Mutating a nanobody against a Nocardia DUF6301 protein

The target, a DUF6301 family protein from Nocardia (possibly a single domain of it): MRADVDGAARIARIAAEFTWTWTKADVPRFAMLADMGFIHDDAIGGVLLRPDLAFDSLCFVSDDARLLDRCGGAGESIVDFEVVVASSASGEDNSPPLPATLHREFSTRLTTELGARSTPVPGERAEADYWRREKVVISLLYRETAVYLEITNPRYQRFNEETARAGGGAPIPPT

The starting nanobody: EVQLVESGGGVVQPGGSLRLSCVASRINYDPLFMAWYRQTPGNQRDWLATITYLGRISYADSVKGRFTVSRDNAKNTVYLQMNSLRPEDTALYYCRDLLFDYWGQGTLVTVSS

The two are predicted to dock like this:
Amino acid sequence: MRADVDGAARIARIAAEFTWTWTKADVPRFAMLADMGFIHDDAIGGVLLRPDLAFDSLCFVSDDARLLDRCGGAGESIVDFEVVVASSASGEDNSPPLPATLHREFSTRLTTELGARSTPVPGERAEADYWRREKVVISLLYRETAVYLEITNPRYQRFNEETARAGGGAPIPPT
Amino acid sequence: EVQLVESGGGVVQPGGSLRLSCVASRINYDPLFMAWYRQTPGNQRDWLATITYLGRISYADSVKGRFTVSRDNAKNTVYLQMNSLRPEDTALYYCRDLLFDYWGQGTLVTVSS
């Protein structure tokens, strides 16, 4: 099992304080502040970062300029940063479920760092905690074998939540 | 020890299609971030596409619109659907687990008349 609760809280605090424009320029700027390196081997650069965590992890950066333009975000292109902050995966054996105590530890630590979790809204993901700000949505997503810290463009978050509500219970595409 | 196994390579005419598969070994292995690459002799491996566990997908410009990545959780398998194949798509195709840096052995795709 690999986890970095304090590293997740540090990245989350930096994200909460960052001046987001959600343009491509945010990627190197945020990466520098959060002490994340670009992964340059095998030409992956720009979409994958090495987060400064206590274990070898990844941060995936997603873009969708066309969706953001339709959501009132003309000129924006970045939709989220997805950071693996815990994983039970190993190279030798099963990926056992993460203990529920670890999920609570992440939740408690980010609550200390960011304040109280936001009130739930219709269409948000199950097994998640959210800290919603004007310029950024910070969330913890709890999966059976991993915990993700997501740093999300509020326009993209709202679009996903509205799409889930309009679909009458249809799941948002696999995430 | 985890192994990744690619399959589905073969010989196809220009304009044709192939679907590659990447399956993890029998050990209960939960791949979080998976990518496809290709390599021609004497060159470095080129990144083609990445799919995350949460369903985020990214493509290299050279294959966008022609290649589609997907995953089937029930089969623990990631797919690469290749359409409108061109002779320059001839290469050895690999899958990679980006988190653990595991590579498959590769599957050969040849596009020729």

The site is a face of the target's strands, where hydrophobic Leu58, Phe60 and Val84 lie near acidic Asp80 and Glu82, bordered by loops carrying Gly91 and Arg143. Residues are numbered sequentially along each chain, without an antibody numbering scheme. Every structure here is computed, and every verdict on binding comes from a prediction about the interface, with nothing measured. Each design mutates the incumbent, the best nanobody so far, and is compared with it.

What happens with R56K in CDR2 and Y102R in CDR3? The design ranks better and becomes the incumbent. Like the arginine before it, Lys56 rests against the target's Phe60, Ser62 and Tyr156 and forms a salt bridge with Asp80. Where the binder's Tyr102 leaned on the target's Gly91, Arg102 hydrogen-bonds to that residue's backbone. The new bond may help, but neither mutation can be credited alone.

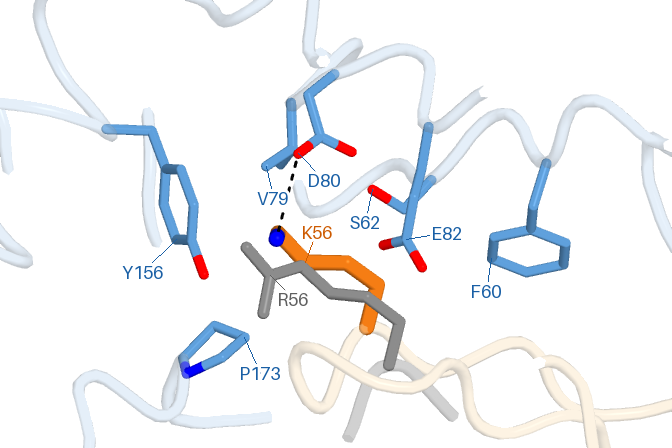
R56K near the target's Phe60, Asp80 and Tyr156, with the old side chain gray, the new one orange and target residues blue. In every panel, a dashed line is a polar contact in that particular model; the text counts only contacts that most of the models share.

How does L99I fare in CDR3? It scores below the incumbent. Leu99 touches the target's Ser57 and Leu58, while isoleucine keeps only Leu58. Branching closer to the backbone probably suits this spot less well.

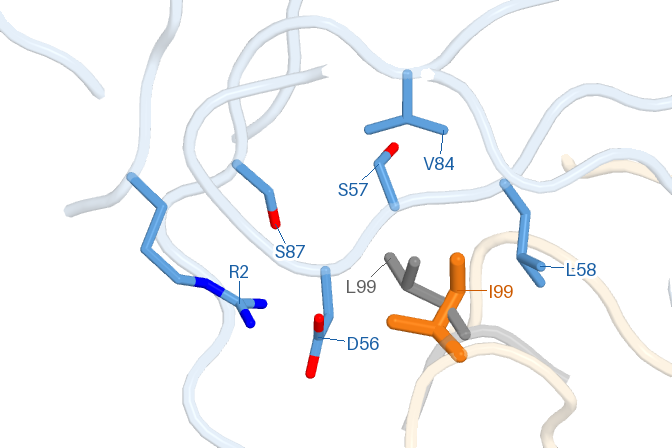
L99I with the target's Ser57, Leu58 and Val84.

What about G55E with R102G? The ranking hardly moves, and the incumbent stays. The binder's position 55 only grazes the target near Pro173 either way. Gly102 gives up the bond to the target's Gly91, while the binder's Asp30 gains bonds to the target's Thr145 and Tyr148. The Gly91 bond therefore looks dispensable, unless those gains mask its loss.

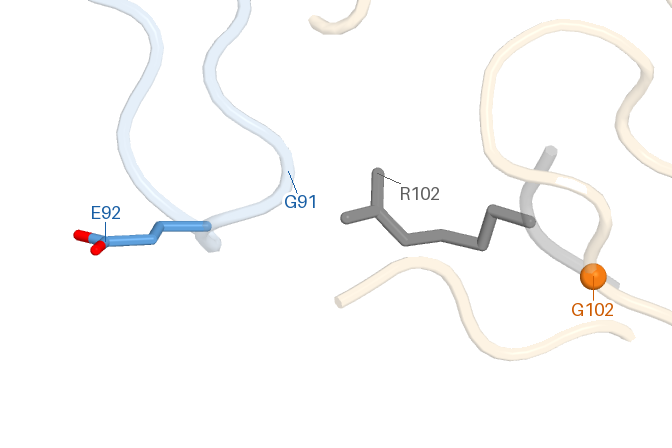
R102G beside the target's Gly91 and Glu92.

Where do N28Y, T50F and K56Y lead? This design is expected to be a far weaker binder, and it cannot be placed reliably on the target. In the incumbent, Asn28 is peripheral, but Thr50 and Lys56 both touch the target's Phe60. Aromatic rings might crowd that residue, and tyrosine cannot form lysine's salt bridge to the target's Asp80.

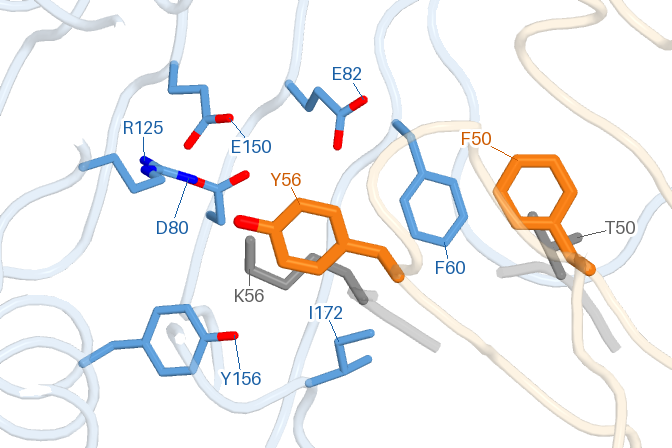
K56Y and T50F around the target's Phe60, Asp80 and Glu82.

Does F33M in CDR1 change anything? The predicted effect is about neutral, so Phe33 stays. Its ring covers the target's Leu58, Phe60 and Val84. Methionine loses Val84, but a flexible hydrophobic chain on the rest of the patch seems to suffice.

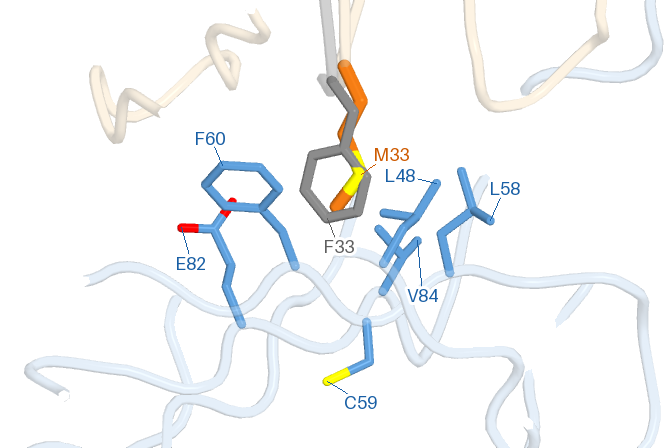
F33M facing the target's Leu58, Phe60 and Val84.

And F33E together with I57D? The design ranks far worse, with no dependable model of the complex. The binder's Phe33 had a hydrophobic seat, and Ile57 only brushed the target's Phe60, Asp63 and Thr175. Both new acids could be unwelcome near the target's own carboxylates, and burying Glu33 would probably be costly.

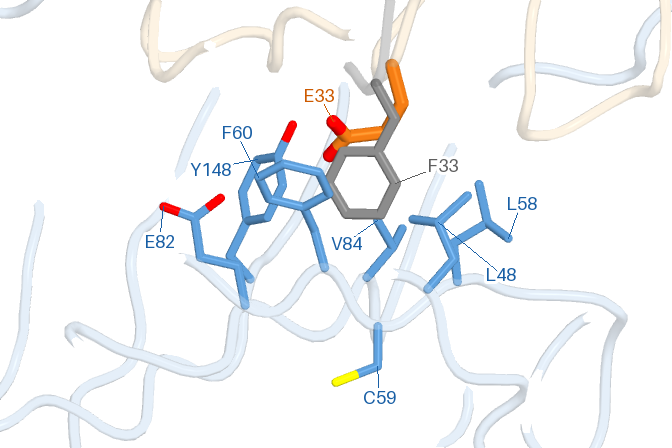
F33E with the target's Leu58, Phe60, Glu82 and Val84.

What comes of T50V, T52Q and I57L, all in CDR2? The predicted effect is strongly negative, and the docking becomes uncertain. Both of the binder's threonines sit against the target's Phe60, and Thr52 also hydrogen-bonds to Glu82, while Ile57 is marginal. A longer glutamine may not fit there, though the mutations cannot be separated.

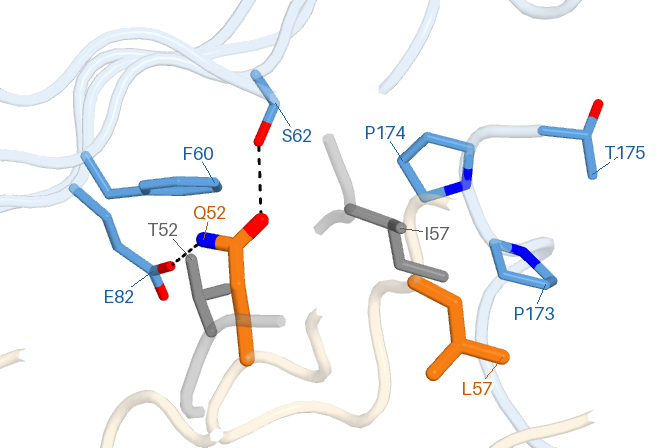
T52Q and I57L near the target's Phe60, Glu82 and Pro173.

How does F33I compare? It scores level with the incumbent and is not kept. Isoleucine retains the target's Leu58 but loses Phe60 and Val84. The contacts do not explain why this costs so little, though the side chain remains hydrophobic.

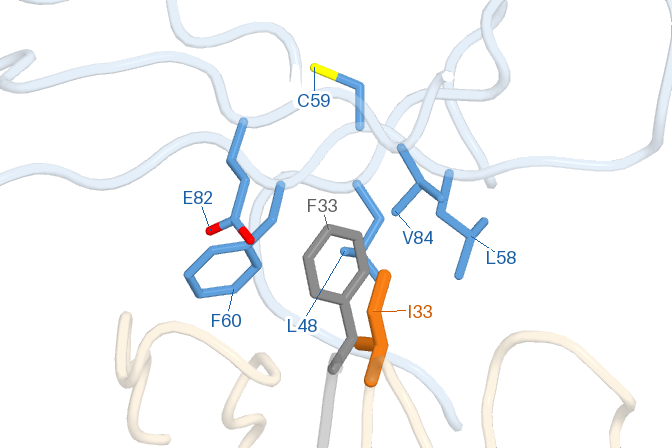
F33I opposite the target's Leu58, Phe60 and Val84.

What if R26G accompanies L99I? The modelled interaction gets much weaker. Ile99 again loses the target's Ser57, and Gly26 gives up only a faint touch on the target's Asn94. Since L99I alone costs less, R26G probably adds to the damage, perhaps by loosening CDR1.

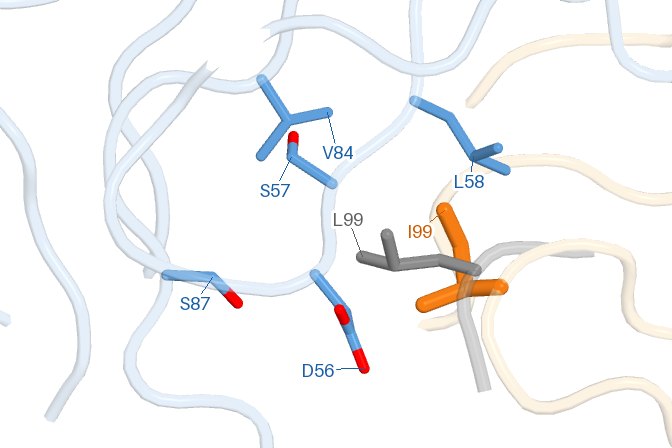
L99I alongside the target's Asp56, Ser57 and Leu58.

How do L32F and Y53R fare together? They rank worse. Phe32 keeps leucine's contacts with the target's Val84 and Ala146 and adds Ser87 and Ala89. Arg53 hydrogen-bonds to the target's Thr145 and Tyr148, where tyrosine scarcely reached Arg143 and Tyr148. These richer contacts leave the drop unexplained, though a positive charge near the target's Arg143 might contribute.

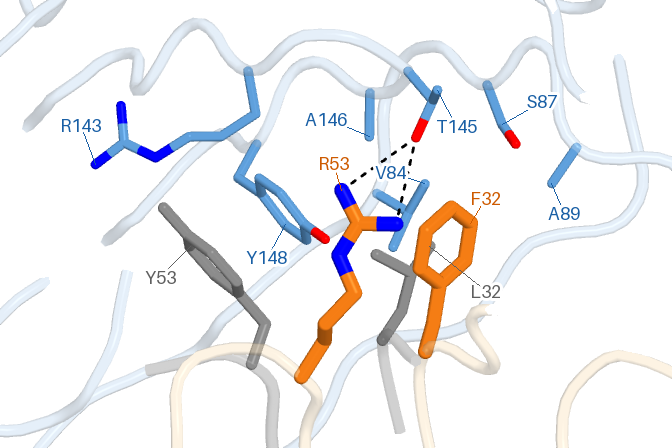
L32F and Y53R among the target's Val84, Ala89, Thr145 and Tyr148.

Does N28H in CDR1 make a difference? The ranking is essentially unchanged, and Asn28 stays. A glancing contact with the target's Ser95 becomes backbone hydrogen bonding, while the binder's Leu54 slips off the target's Leu141. Bonds at this edge may be worth little, or the changes may cancel.

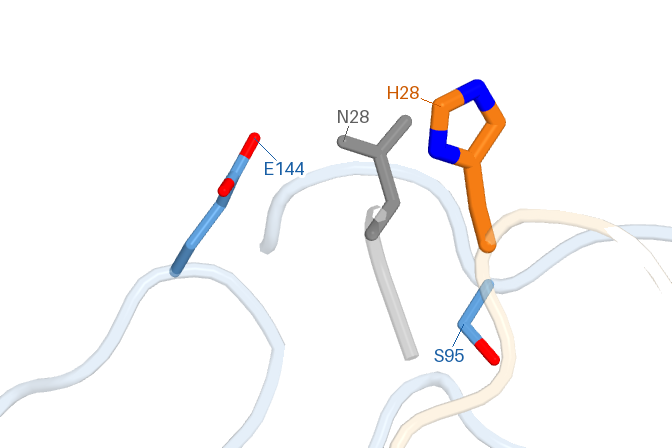
N28H near the target's Ser95 and Glu144.

What does T52R do? It scores far below the incumbent. Arginine still touches the target's Phe60, but trades threonine's hydrogen bond to Glu82 for one to Ser62. The binder's Lys56 and Ser58 also come away from Phe60, suggesting that the long side chain displaces its neighbors.

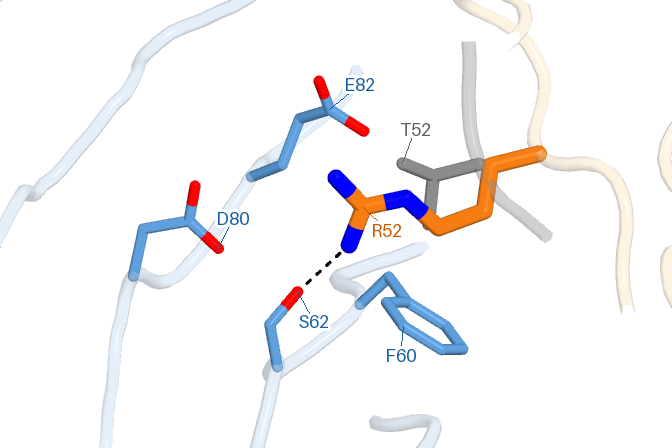
T52R with the target's Phe60, Ser62 and Glu82.

What about N28M paired with S58D? A much weaker binder is predicted, with no trustworthy placement on the target. The binder's Asn28 is barely involved, whereas Ser58 lies against the target's Phe60. Aspartate there could be repelled by the target's Asp63, although methionine's share is unknown.

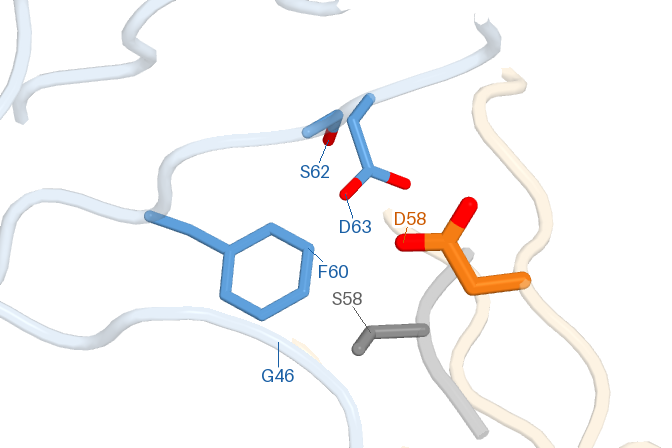
S58D near the target's Phe60 and Asp63.

And S58K on its own? The modelled interaction holds about steady, so the incumbent remains. Lysine leaves the target's Phe60, meets Val47 and forms a salt bridge with Asp63. That fits the idea that the target tolerates a positive charge here more readily than a negative one, though the bridge brings no net gain.

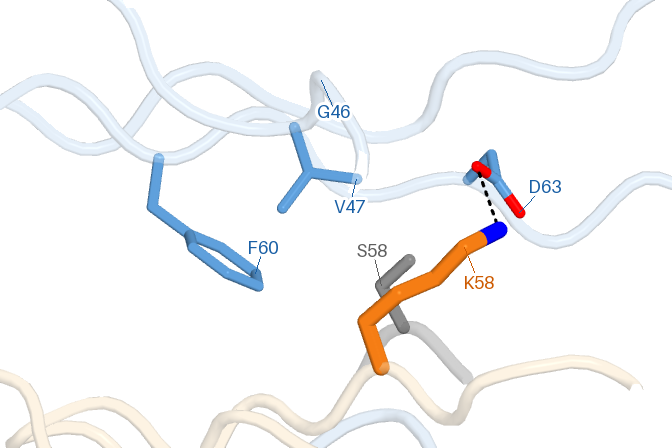
S58K with the target's Val47, Phe60 and Asp63.

How does L54F in CDR2 turn out? Its predicted effect is negative. Leu54 touches the target's Glu82 and Leu141; phenylalanine keeps Leu141, drops Glu82 and reaches Arg143 and Tyr148. The contacts offer no clear reason, but the rigid ring may fit less comfortably.

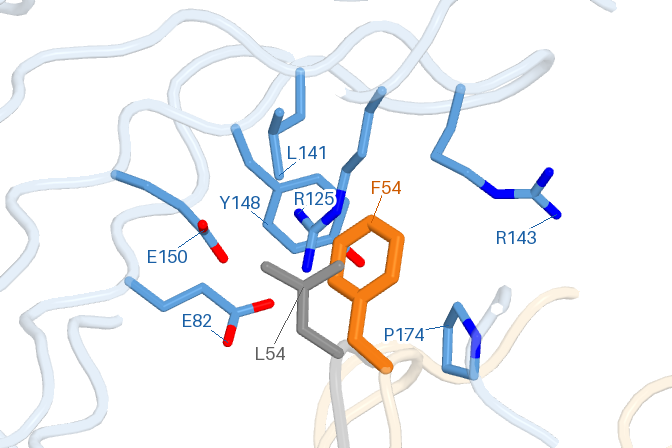
L54F among the target's Glu82, Leu141, Arg143 and Tyr148.

What happens with F33R? The design ranks far worse, and no convincing complex emerges. Phe33's cover over the target's Leu58, Phe60 and Val84 is exchanged for a charged group. Even with the target's Glu82 nearby, this hydrophobic patch appears to reject charge.

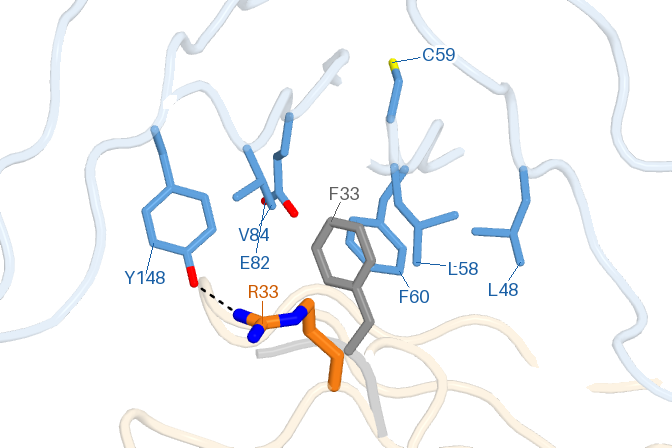
F33R by the target's Leu58, Phe60, Glu82 and Val84.

What happens with F33Y? It scores above the incumbent and replaces it. Tyrosine keeps the ring on the target's Leu58, Phe60 and Val84 and adds a hydrogen bond to Glu82. Nearby, the binder's Asp30 gains a bond to the target's Thr145, while Leu32 loses the target's Val84. The hydroxyl probably helps by satisfying the acid without putting charge on the patch.

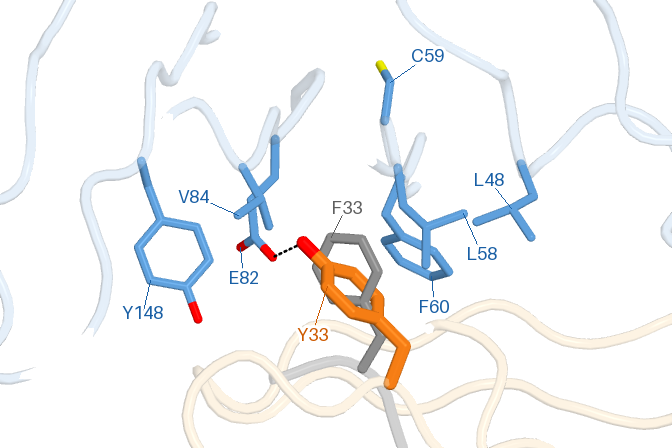
F33Y with the target's Leu58, Phe60, Glu82 and Val84.

What do R96S, L98R and L99Y do to CDR3? The modelled interaction gets stronger, and all three are carried forward. Neither Arg96 nor Ser96 makes lasting contact with the target, and Arg98 rests on the target's Leu48 as leucine did. Tyr99 keeps the target's Leu58, adds Val84 and hydrogen-bonds to Arg2. That makes it a plausible contributor, but no design isolates it.

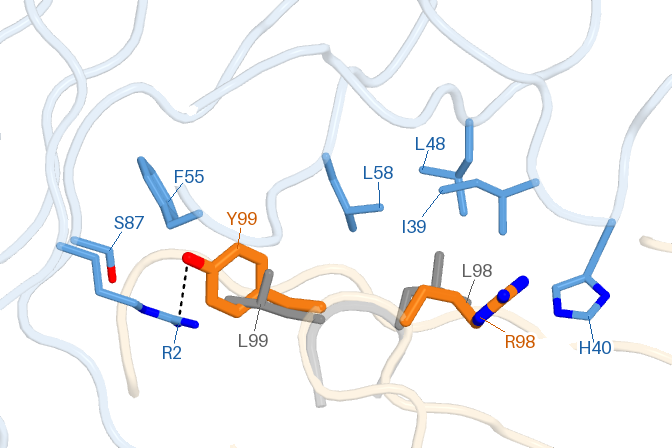
L99Y and L98R near the target's Arg2, Leu48 and Leu58.

This last design is the best overall. It carries F33Y, R56K, R96S, L98R, L99Y and Y102R, ranks far better than the starting nanobody and has a confidently predicted interface.

Its sequence: EVQLVESGGGVVQPGGSLRLSCVASRINYDPLYMAWYRQTPGNQRDWLATITYLGKISYADSVKGRFTVSRDNAKNTVYLQMNSLRPEDTALYYCSDRYFDRWGQGTLVTVSS

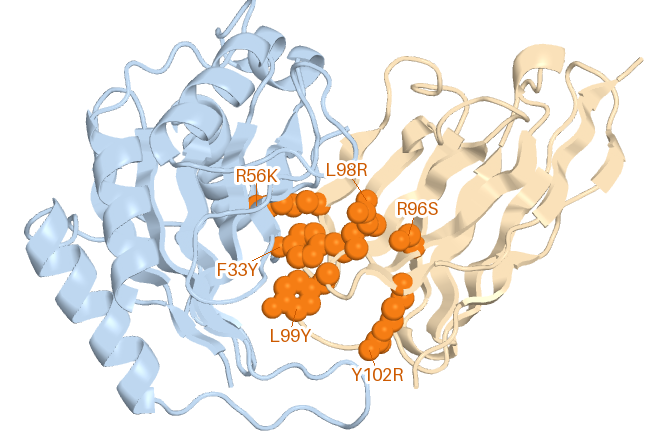
The final complex, with the target pale blue, the binder pale orange and side chains that differ from the start as orange spheres.

The predictions favor a binder that covers the target's Leu58, Phe60 and Val84 while pairing with the polar residues around them. Binder position 33 does best with tyrosine, which also reaches the target's Glu82; phenylalanine, methionine and isoleucine are tolerated. Tyrosine at binder position 99 belongs to the best combination, spanning the same patch and the target's Arg2.

In CDR2, the predictions favor small threonines at 50 and 52 against the target's Phe60, leucine at 54, and lysine at 56, which finally forms salt bridges with the target's Asp80, Glu82 and Glu150. Serine or lysine at binder position 58 suits the target's Asp63. Around the rim, the binder's Asp30 pairs with the target's Arg143, and Arg26, Phe100 and Arg102 hold the target's loop from Ala89 to Asp93.

The models argue against charge at binder position 33, long side chains at 52, phenylalanine at 54 and isoleucine at 99. On the less certain evidence of combined mutations, they also disfavor acids at 57 or 58, rings at 50 or 56, and glycine at 26.